# MobC minibinder: interface notes

The surface covered by this binder is built mostly from helices, with a short loop at one edge. It mixes greasy patches with a strip of polar side chains. The target is the plasmid mobilization relaxosome protein MobC from *Ruminococcus*, and the chain shown may be only one domain of it. The binder is a 76-residue minibinder in which two helices make nearly all the contacts.

Target sequence: SYFIPLRLRCQVLLYYIIQINENELKEIHRIANNVANNINQIAHRANVTNKVYKEDIEEIKELGDKLWRPLLFLQTKVAHLKH

Starting binder sequence: MTKKEAIDIIETYKKYVEEKIDELEKSLEEIESQPPDSDDKVLISLFSGEMREVLVALQGIKGVMVEMAAIIREAQ

A model of the two together, with the target as the first chain:
Amino acid sequence: SYFIPLRLRCQVLLYYIIQINENELKEIHRIANNVANNINQIAHRANVTNKVYKEDIEEIKELGDKLWRPLLFLQTKVAHLKH
Amino acid sequence: MTKKEAIDIIETYKKYVEEKIDELEKSLEEIESQPPDSDDKVLISLFSGEMREVLVALQGIKGVMVEMAAIIREAQ
Repeated sequence: SYFIPLRLRCQVLLYYIIQINENELKEIHRIANNVANNINQIAHRANVTNKVYKEDIEEIKELGDKLWRPLLFLQTKVAHLKH
Repeated sequence: MTKKEAIDIIETYKKYVEEKIDELEKSLEEIESQPPDSDDKVLISLFSGEMREVLVALQGIKGVMVEMAAIIREAQ
């Protein structure tokens, strides 16, 4: 084996970002859109009825929990790119 | 794919996340403006707190996208 030149390593890294991050960016957008839309539906009902329920609070928490794994994944990817 | 094309893709998805952040911030403002009754003050606070946690996560996702674009801009 041999060391890849710096310029080619940058091209491979950019290709890796685009191939993986575009698909993962699409999935993260899908998750964020779904979470936001569901929370907005809960908020709309609460605003129309002037009532907030414990079940709504629990649902918003569960929706928000869906975002932490994608966030951690992206942070890890960026950390690897900085090396 | 070019450096510019990669950055444009990231900026596109960042903009989508920003739009959702803006929508949630407006929803949060509406919730916090509700007049409380005897039991709703605590529940409104907890409801608003959970919405803020979601906004923190979304702001984090946006922040990483900004960093990704910056790394690509500095690559040769």

In the starting model, binder helix 1 ran along the target's polar strip, from H29 through N33, N37 and N40 to N47. Binder helix 2 covered a more hydrophobic face, from V52, I57 and I60 to L67, L71 and V78, with the target's K82 at its far end. Nothing here was measured in a lab: the structures were computed, and each effect was called from how a structure prediction model judged the interface. The baseline is the best design so far, and each variant was compared with it.

## The N-terminal loop and the middle of helix 1

The first variant was M1F, in the binder's N-terminal loop. The model had it weakening the interface with the target by a large margin, so the baseline stayed. M1 had rested against the target's I18. No dependable pose came back for F1, and since both side chains are hydrophobic, the contacts do not explain the size of the drop.

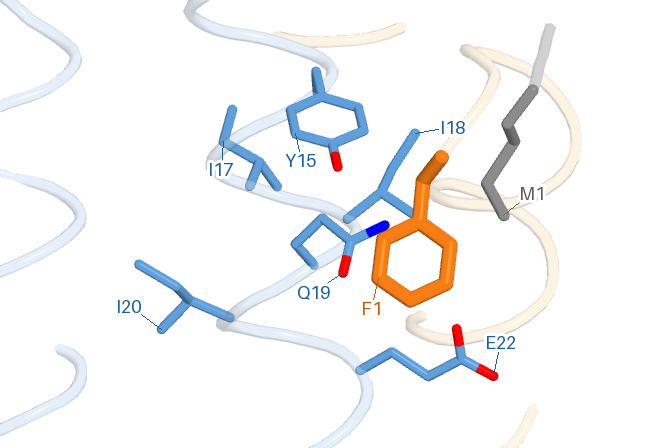
M1F laid onto the earlier design's pose, old side chain gray, new one orange, and target residues including I17, I18 and E22 blue. Dashes in these pictures mark polar contacts in a single prediction; the text counts only contacts that most of the models share.

K20E/M68L, compared with the baseline, was predicted to reduce affinity for the target strongly, and was not kept. K20, midway along helix 1, had hydrogen-bonded to N33 and N37 and packed against N33 and A36. M68, late in helix 2, had sat on N21 and V78. The variant's own contacts could not be read with confidence. Reversing the charge at position 20 may have hurt, but the pair was never split.

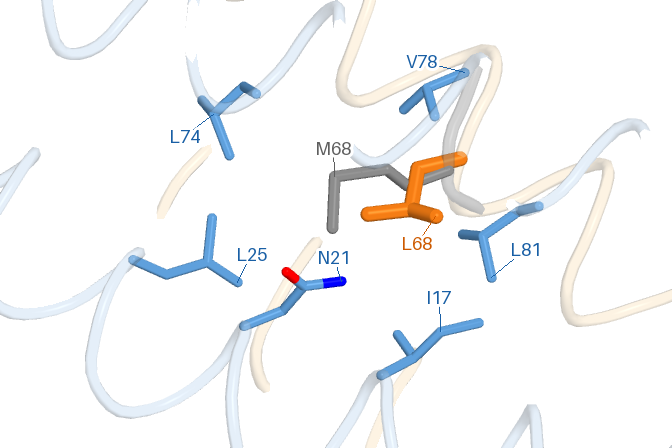
M68L laid onto the earlier design's pose, with target residues N21, L74 and V78 among those drawn.

Y16W changed a helix 1 residue that leaned on the target's H29. On this prediction, it would make binding weaker, so the baseline was unchanged. W16 still packed against H29, so no contact was lost at this position. The larger indole may simply have fitted less well there.

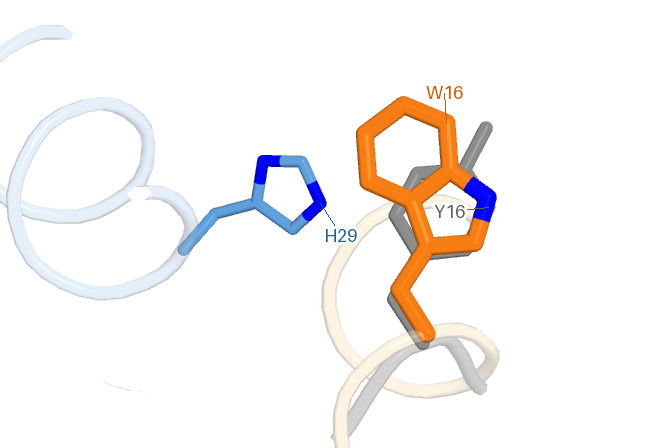
Y16W beside the target's H29.

## The K82 end and the polar strip

E67H sat near the end of helix 2. Placed in the baseline, it seemed strongly unfavorable to predicted binding and was dropped. E67 had packed on V78 and K82 and formed a salt bridge with K82. The variant gave no reliable pose, but histidine lacks the negative charge that had faced the lysine, which probably mattered.

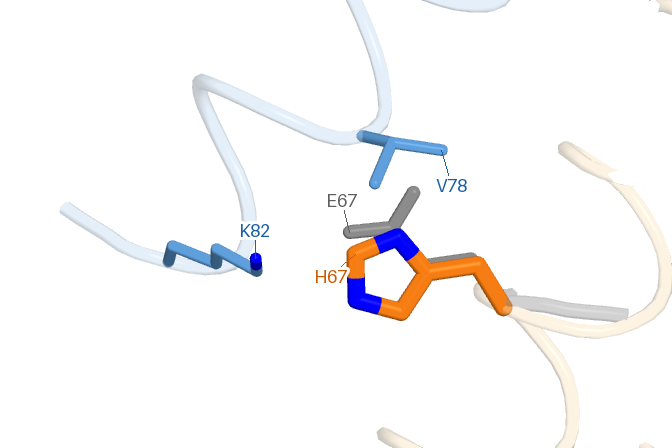
E67H beside the target's V78 and K82.

K20M/L43G returned to position 20 and added one at the start of helix 2. The model had this variant greatly weakening the interface, and the baseline stood. K20 had its hydrogen bonds to N33 and N37, while L43 covered V52, K54 and I57. Methionine cannot replace the lysine's charge, and glycine has no side chain to cover a hydrophobic patch, so either replacement could have been costly. With no trustworthy pose, they could not be told apart.

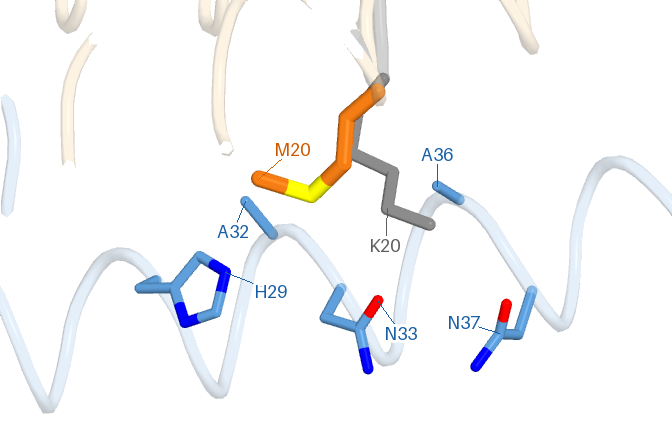
K20M near the target's N33, A36 and N37.

L24W/S27Q, compared with the baseline, was predicted to reduce affinity by a large amount, and went no further. Both residues lie on helix 1: L24 had packed on A36 and I39, and S27 had hydrogen-bonded to N40. The new arrangement was too uncertain to interpret. Tryptophan's bulk against A36 and I39 is one possible cause, though the pair does not isolate it.

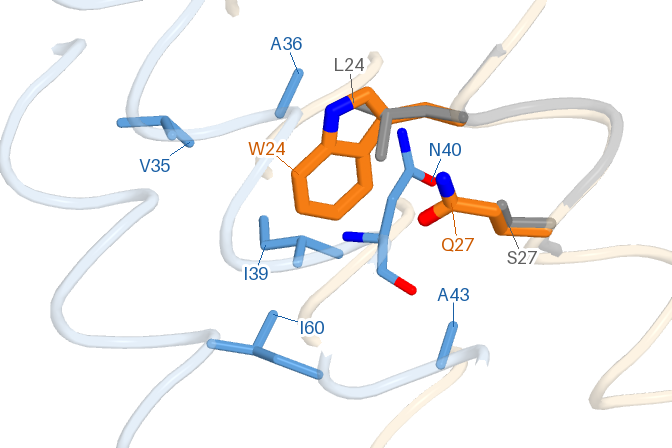
L24W and S27Q laid onto the earlier design's pose, with target residues A36, I39, N40 and A43 among those drawn.

## Helix 2 from I60 to L71

E50Q/E53Y changed two glutamates on helix 2. On this prediction, the variant would make binding weaker, and the baseline was retained. Locally the contacts grew: Q50 packed on I57 as well as I60 and K61, and Y53, where the glutamate had made only slight contact with W68, now packed on G64 and hydrogen-bonded to D65. Elsewhere, I31 lost A43, M51 lost I60 and I72 lost L14. Those hydrophobic losses may have outweighed the local gains.

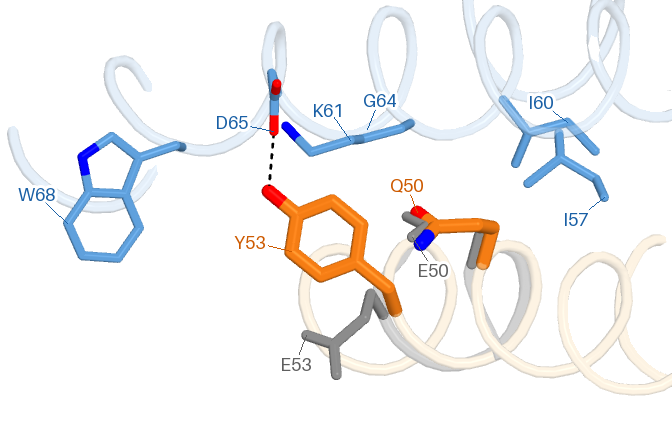
E50Q and E53Y near the target's I60, K61, G64 and D65.

G60A came next, one turn or so further along the same helix. In the baseline it seemed favorable to predicted binding, and it became the new baseline. G60 had only grazed the target's L71, whereas A60 packed against it. The added methyl group probably helped by covering more of that leucine. Other contacts also moved: I10 reached I20 and Y13 gained packing and a hydrogen bond with E22, while M1 and A6 lost I18 and I72 lost L14.

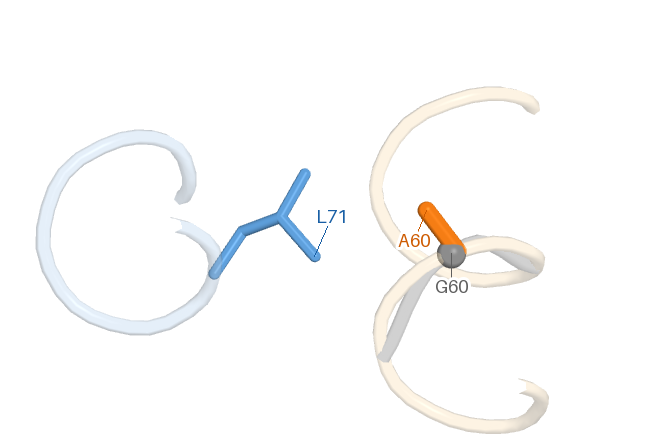
G60A beside the target's L71.

## Helix 1 from its first turns to N47

A6I/S27Q was built on the G60A design. The model had it strengthening the interface with the target, and it was carried forward. I6 made only a marginal contact with I17, where A6 had no steady one. Q27 gave up the serine's hydrogen bond to N40 but packed on A43 and H44 and hydrogen-bonded to N47, through its backbone as well. I31 also gained a backbone hydrogen bond to N47, while Y13 lost E22 and I10 lost I20. Glutamine's longer polar side chain is a plausible source of the gain, but the two replacements were not separated.

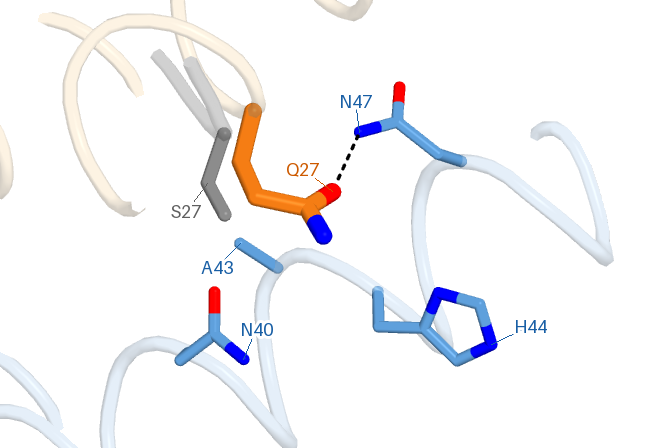
S27Q near the target's N40, A43, H44 and N47.

E29K, compared with the baseline, was predicted to preserve affinity, and the baseline stayed put. Neither side chain had a steady contact with the target. Even a full reversal of charge appeared to matter little there, presumably because the position lies away from the interface.

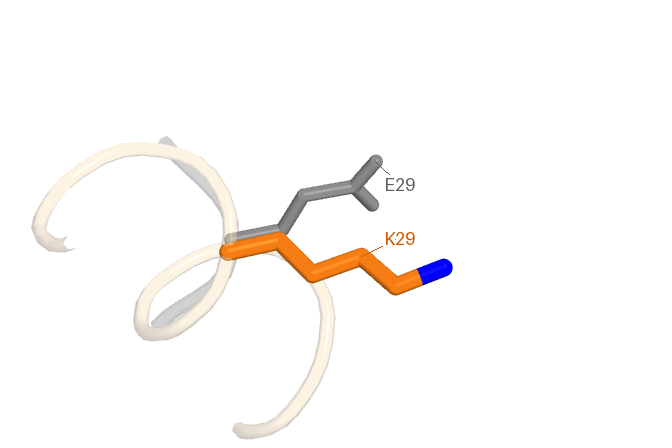
E29K on binder helix 1, with no target residue close enough to be drawn.

I6R/Y13F altered the first half of helix 1. On this prediction, it would make binding much weaker, so it was set aside. R6 only brushed Q19 and I20. F13 kept H29 but lost the tyrosine's packing on L25 and K26, and further away E30 lost its packing on N47 and I61 lost L67. Placing a charged arginine near the hydrophobic loop may have contributed, though the pair leaves this open.

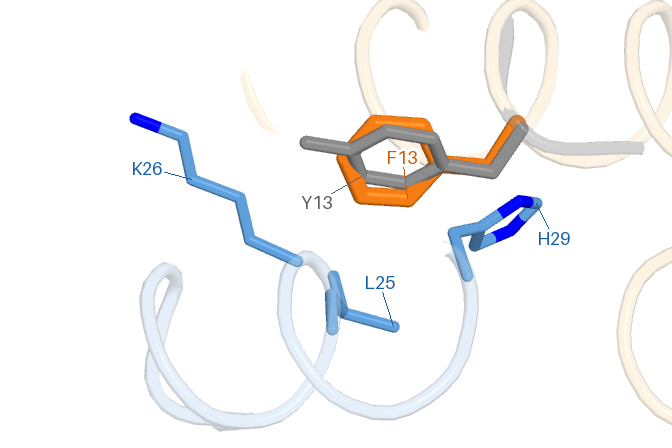
Y13F near the target's L25, K26 and H29.

## Helix 2 beside L67 and L74

D39E/A57K changed both the start and the middle of helix 2. Placed in the baseline, it seemed favorable to predicted binding, and it took over as the baseline. Position 39 had no steady target contact before or after. A57 had packed on L67, and K57 covered both L67 and W68, while E30 lost its packing on N47. The longer lysine side chain may have helped by reaching the tryptophan, although D39E was never tested alone.

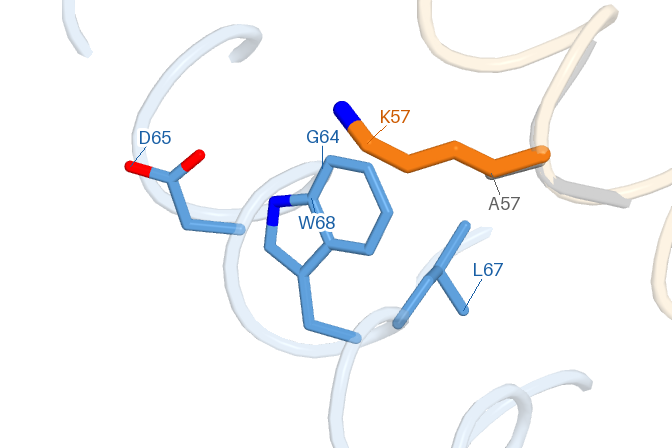
A57K near the target's L67 and W68.

V64E put a charge among hydrophobic contacts. The model had it leaving the interface with the target intact, and the baseline did not change. V64 had packed on L74, Q75 and V78; E64 kept the first two and lost V78. Meanwhile I61 gained L74 and L43 gained K54, which may have offset the loss.

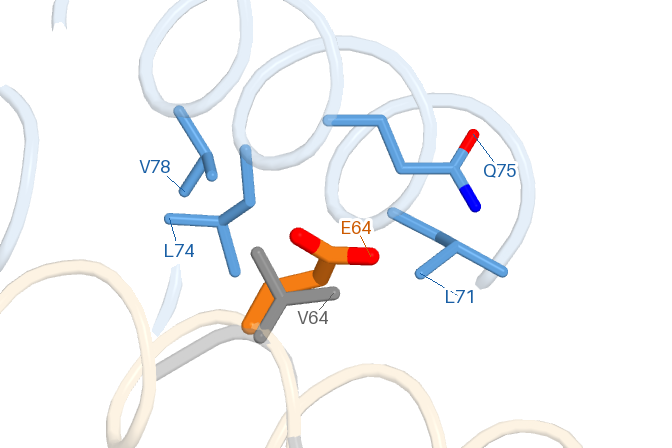
V64E near the target's L74, Q75 and V78.

## The N47 corner and the A43 contact

E30Y, compared with the baseline, was predicted to reduce affinity for the target sharply, and was not adopted. E30, toward the end of helix 1, had hydrogen-bonded to N47. Y30 packed against N47 without that bond, and the neighboring I31 lost its backbone hydrogen bond to the same residue. A bulky aromatic ring probably suited this polar corner poorly.

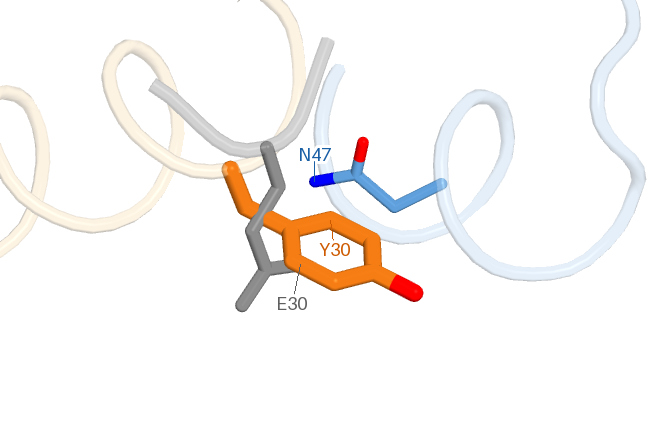
E30Y beside the target's N47.

I6T/M51W paired the first turns of helix 1 with the middle of helix 2. On this prediction, it would make binding much weaker, and the baseline held. T6 lost the faint touch that I6 had on I18. W51 kept the methionine's packing on A43 and added I39, yet the whole pose shifted: K20 lost its hydrogen bond to N37, L24 lost N40 and Q27 lost A43. The tryptophan's size may have forced the shift, but its partner cannot be ruled out.

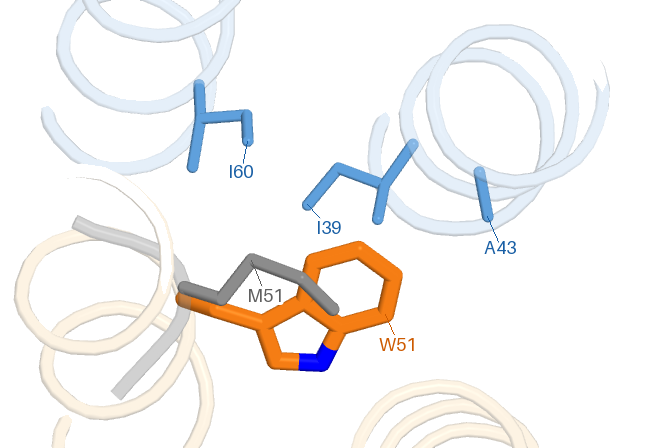
M51W near the target's I39, A43 and I60.

## The H29 patch and the hydrophobic cluster at I57

Y13F/D40Q brought phenylalanine back to position 13 with a different partner. In the baseline it seemed inconsequential for predicted binding, so nothing was carried forward. F13 packed on I28, H29 and A32 in place of L25, K26 and H29. Q40, where the aspartate had no steady contact, packed on K51 and hydrogen-bonded to the backbone of V52. L24 lost A36. The new contacts may have balanced the losses, leaving F13's own effect unresolved.

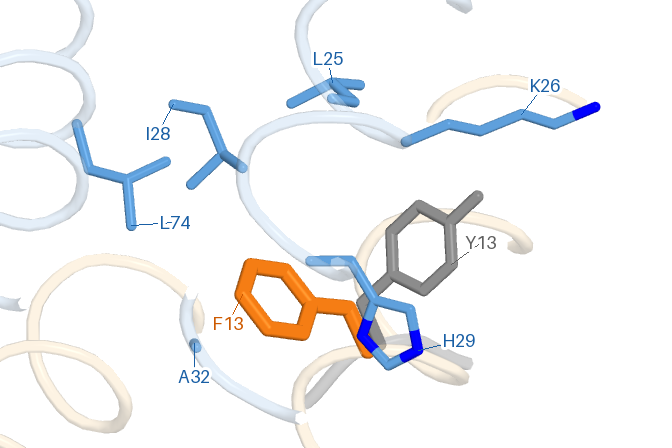
Y13F near the target's I28, H29 and A32.

F47D replaced an aromatic residue near the start of helix 2. The model had it weakening the interface severely, and the baseline was kept. F47 had packed on I42, A43, A46, V52, D56, I57 and I60, more target residues than any other binder side chain. No dependable pose emerged for D47. A small, charged side chain is a poor substitute in so hydrophobic a setting, which likely explains the drop.

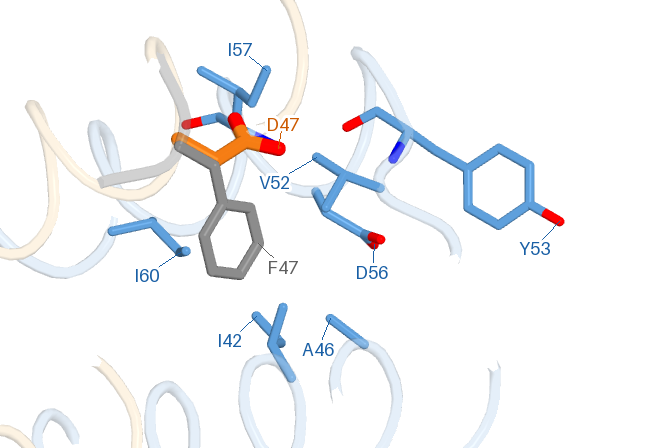
F47D laid onto the earlier design's pose, with target residues I42, V52, I57 and I60 among those drawn.

Y16E/Q34A, compared with the baseline, was predicted to preserve affinity, and the baseline remained as it was. E16 kept the packing on H29 and added a hydrogen bond to it. A34, in the loop between the helices, lost the hydrogen bond that Q34 had made to N50. The gain at H29 may have compensated for that loss.

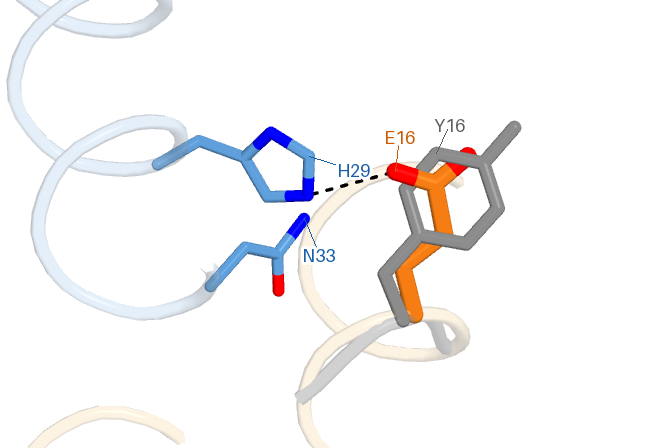
Y16E near the target's H29 and N33.

## The final design

The best design was the one reached with D39E/A57K, carrying A6I, S27Q, D39E, A57K and G60A together. It was predicted to bind far more strongly than the starting design, with a confidently modelled interface.

Final binder sequence: MTKKEIIDIIETYKKYVEEKIDELEKQLEEIESQPPDSEDKVLISLFSGEMREVLVKLQAIKGVMVEMAAIIREAQ

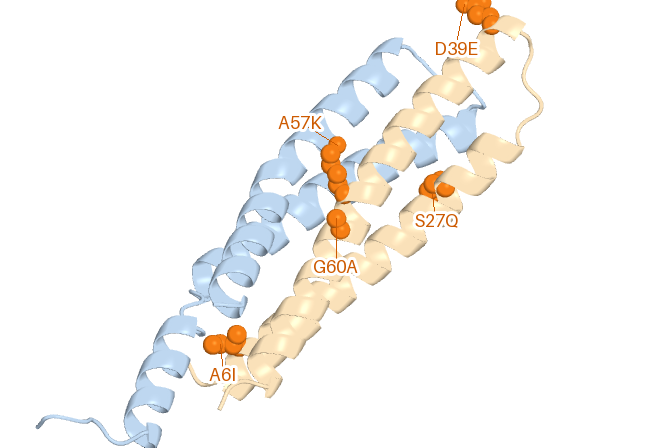
The whole final complex, target pale blue and binder pale orange, with the side chains that differ from the start as orange spheres.

## What this target wants from a binder

The predictions favor a large hydrophobic side chain at position 47, set among the target's I42, V52, I57 and I60, and a negative charge at 67 facing K82. Hydrophobic residues at 24, 43, 51, 58 and 61 fill out the contact surface. Of these, 24, 43 and 51 were tested only in pairs, and 58 and 61 not at all. Position 60 favors alanine over glycine, the clearest single gain.

Along the polar strip, the predictions favor lysine at 20, glutamine at 27 and glutamate at 30, facing N37 and N47. The evidence for 30 comes from a single replacement; for 20 and 27 it comes from pairs. Lysine at 57 looks useful over L67 and W68, with the same reservation.

The predictions advise against extra bulk where the fit is already close. Tryptophan lost ground alone at 16 and in pairs at 24 and 51, and phenylalanine did so at 1. There is more freedom at 29 and 64, and apparently at 16 for glutamate, while phenylalanine at 13 depended on its partner or on the baseline around it.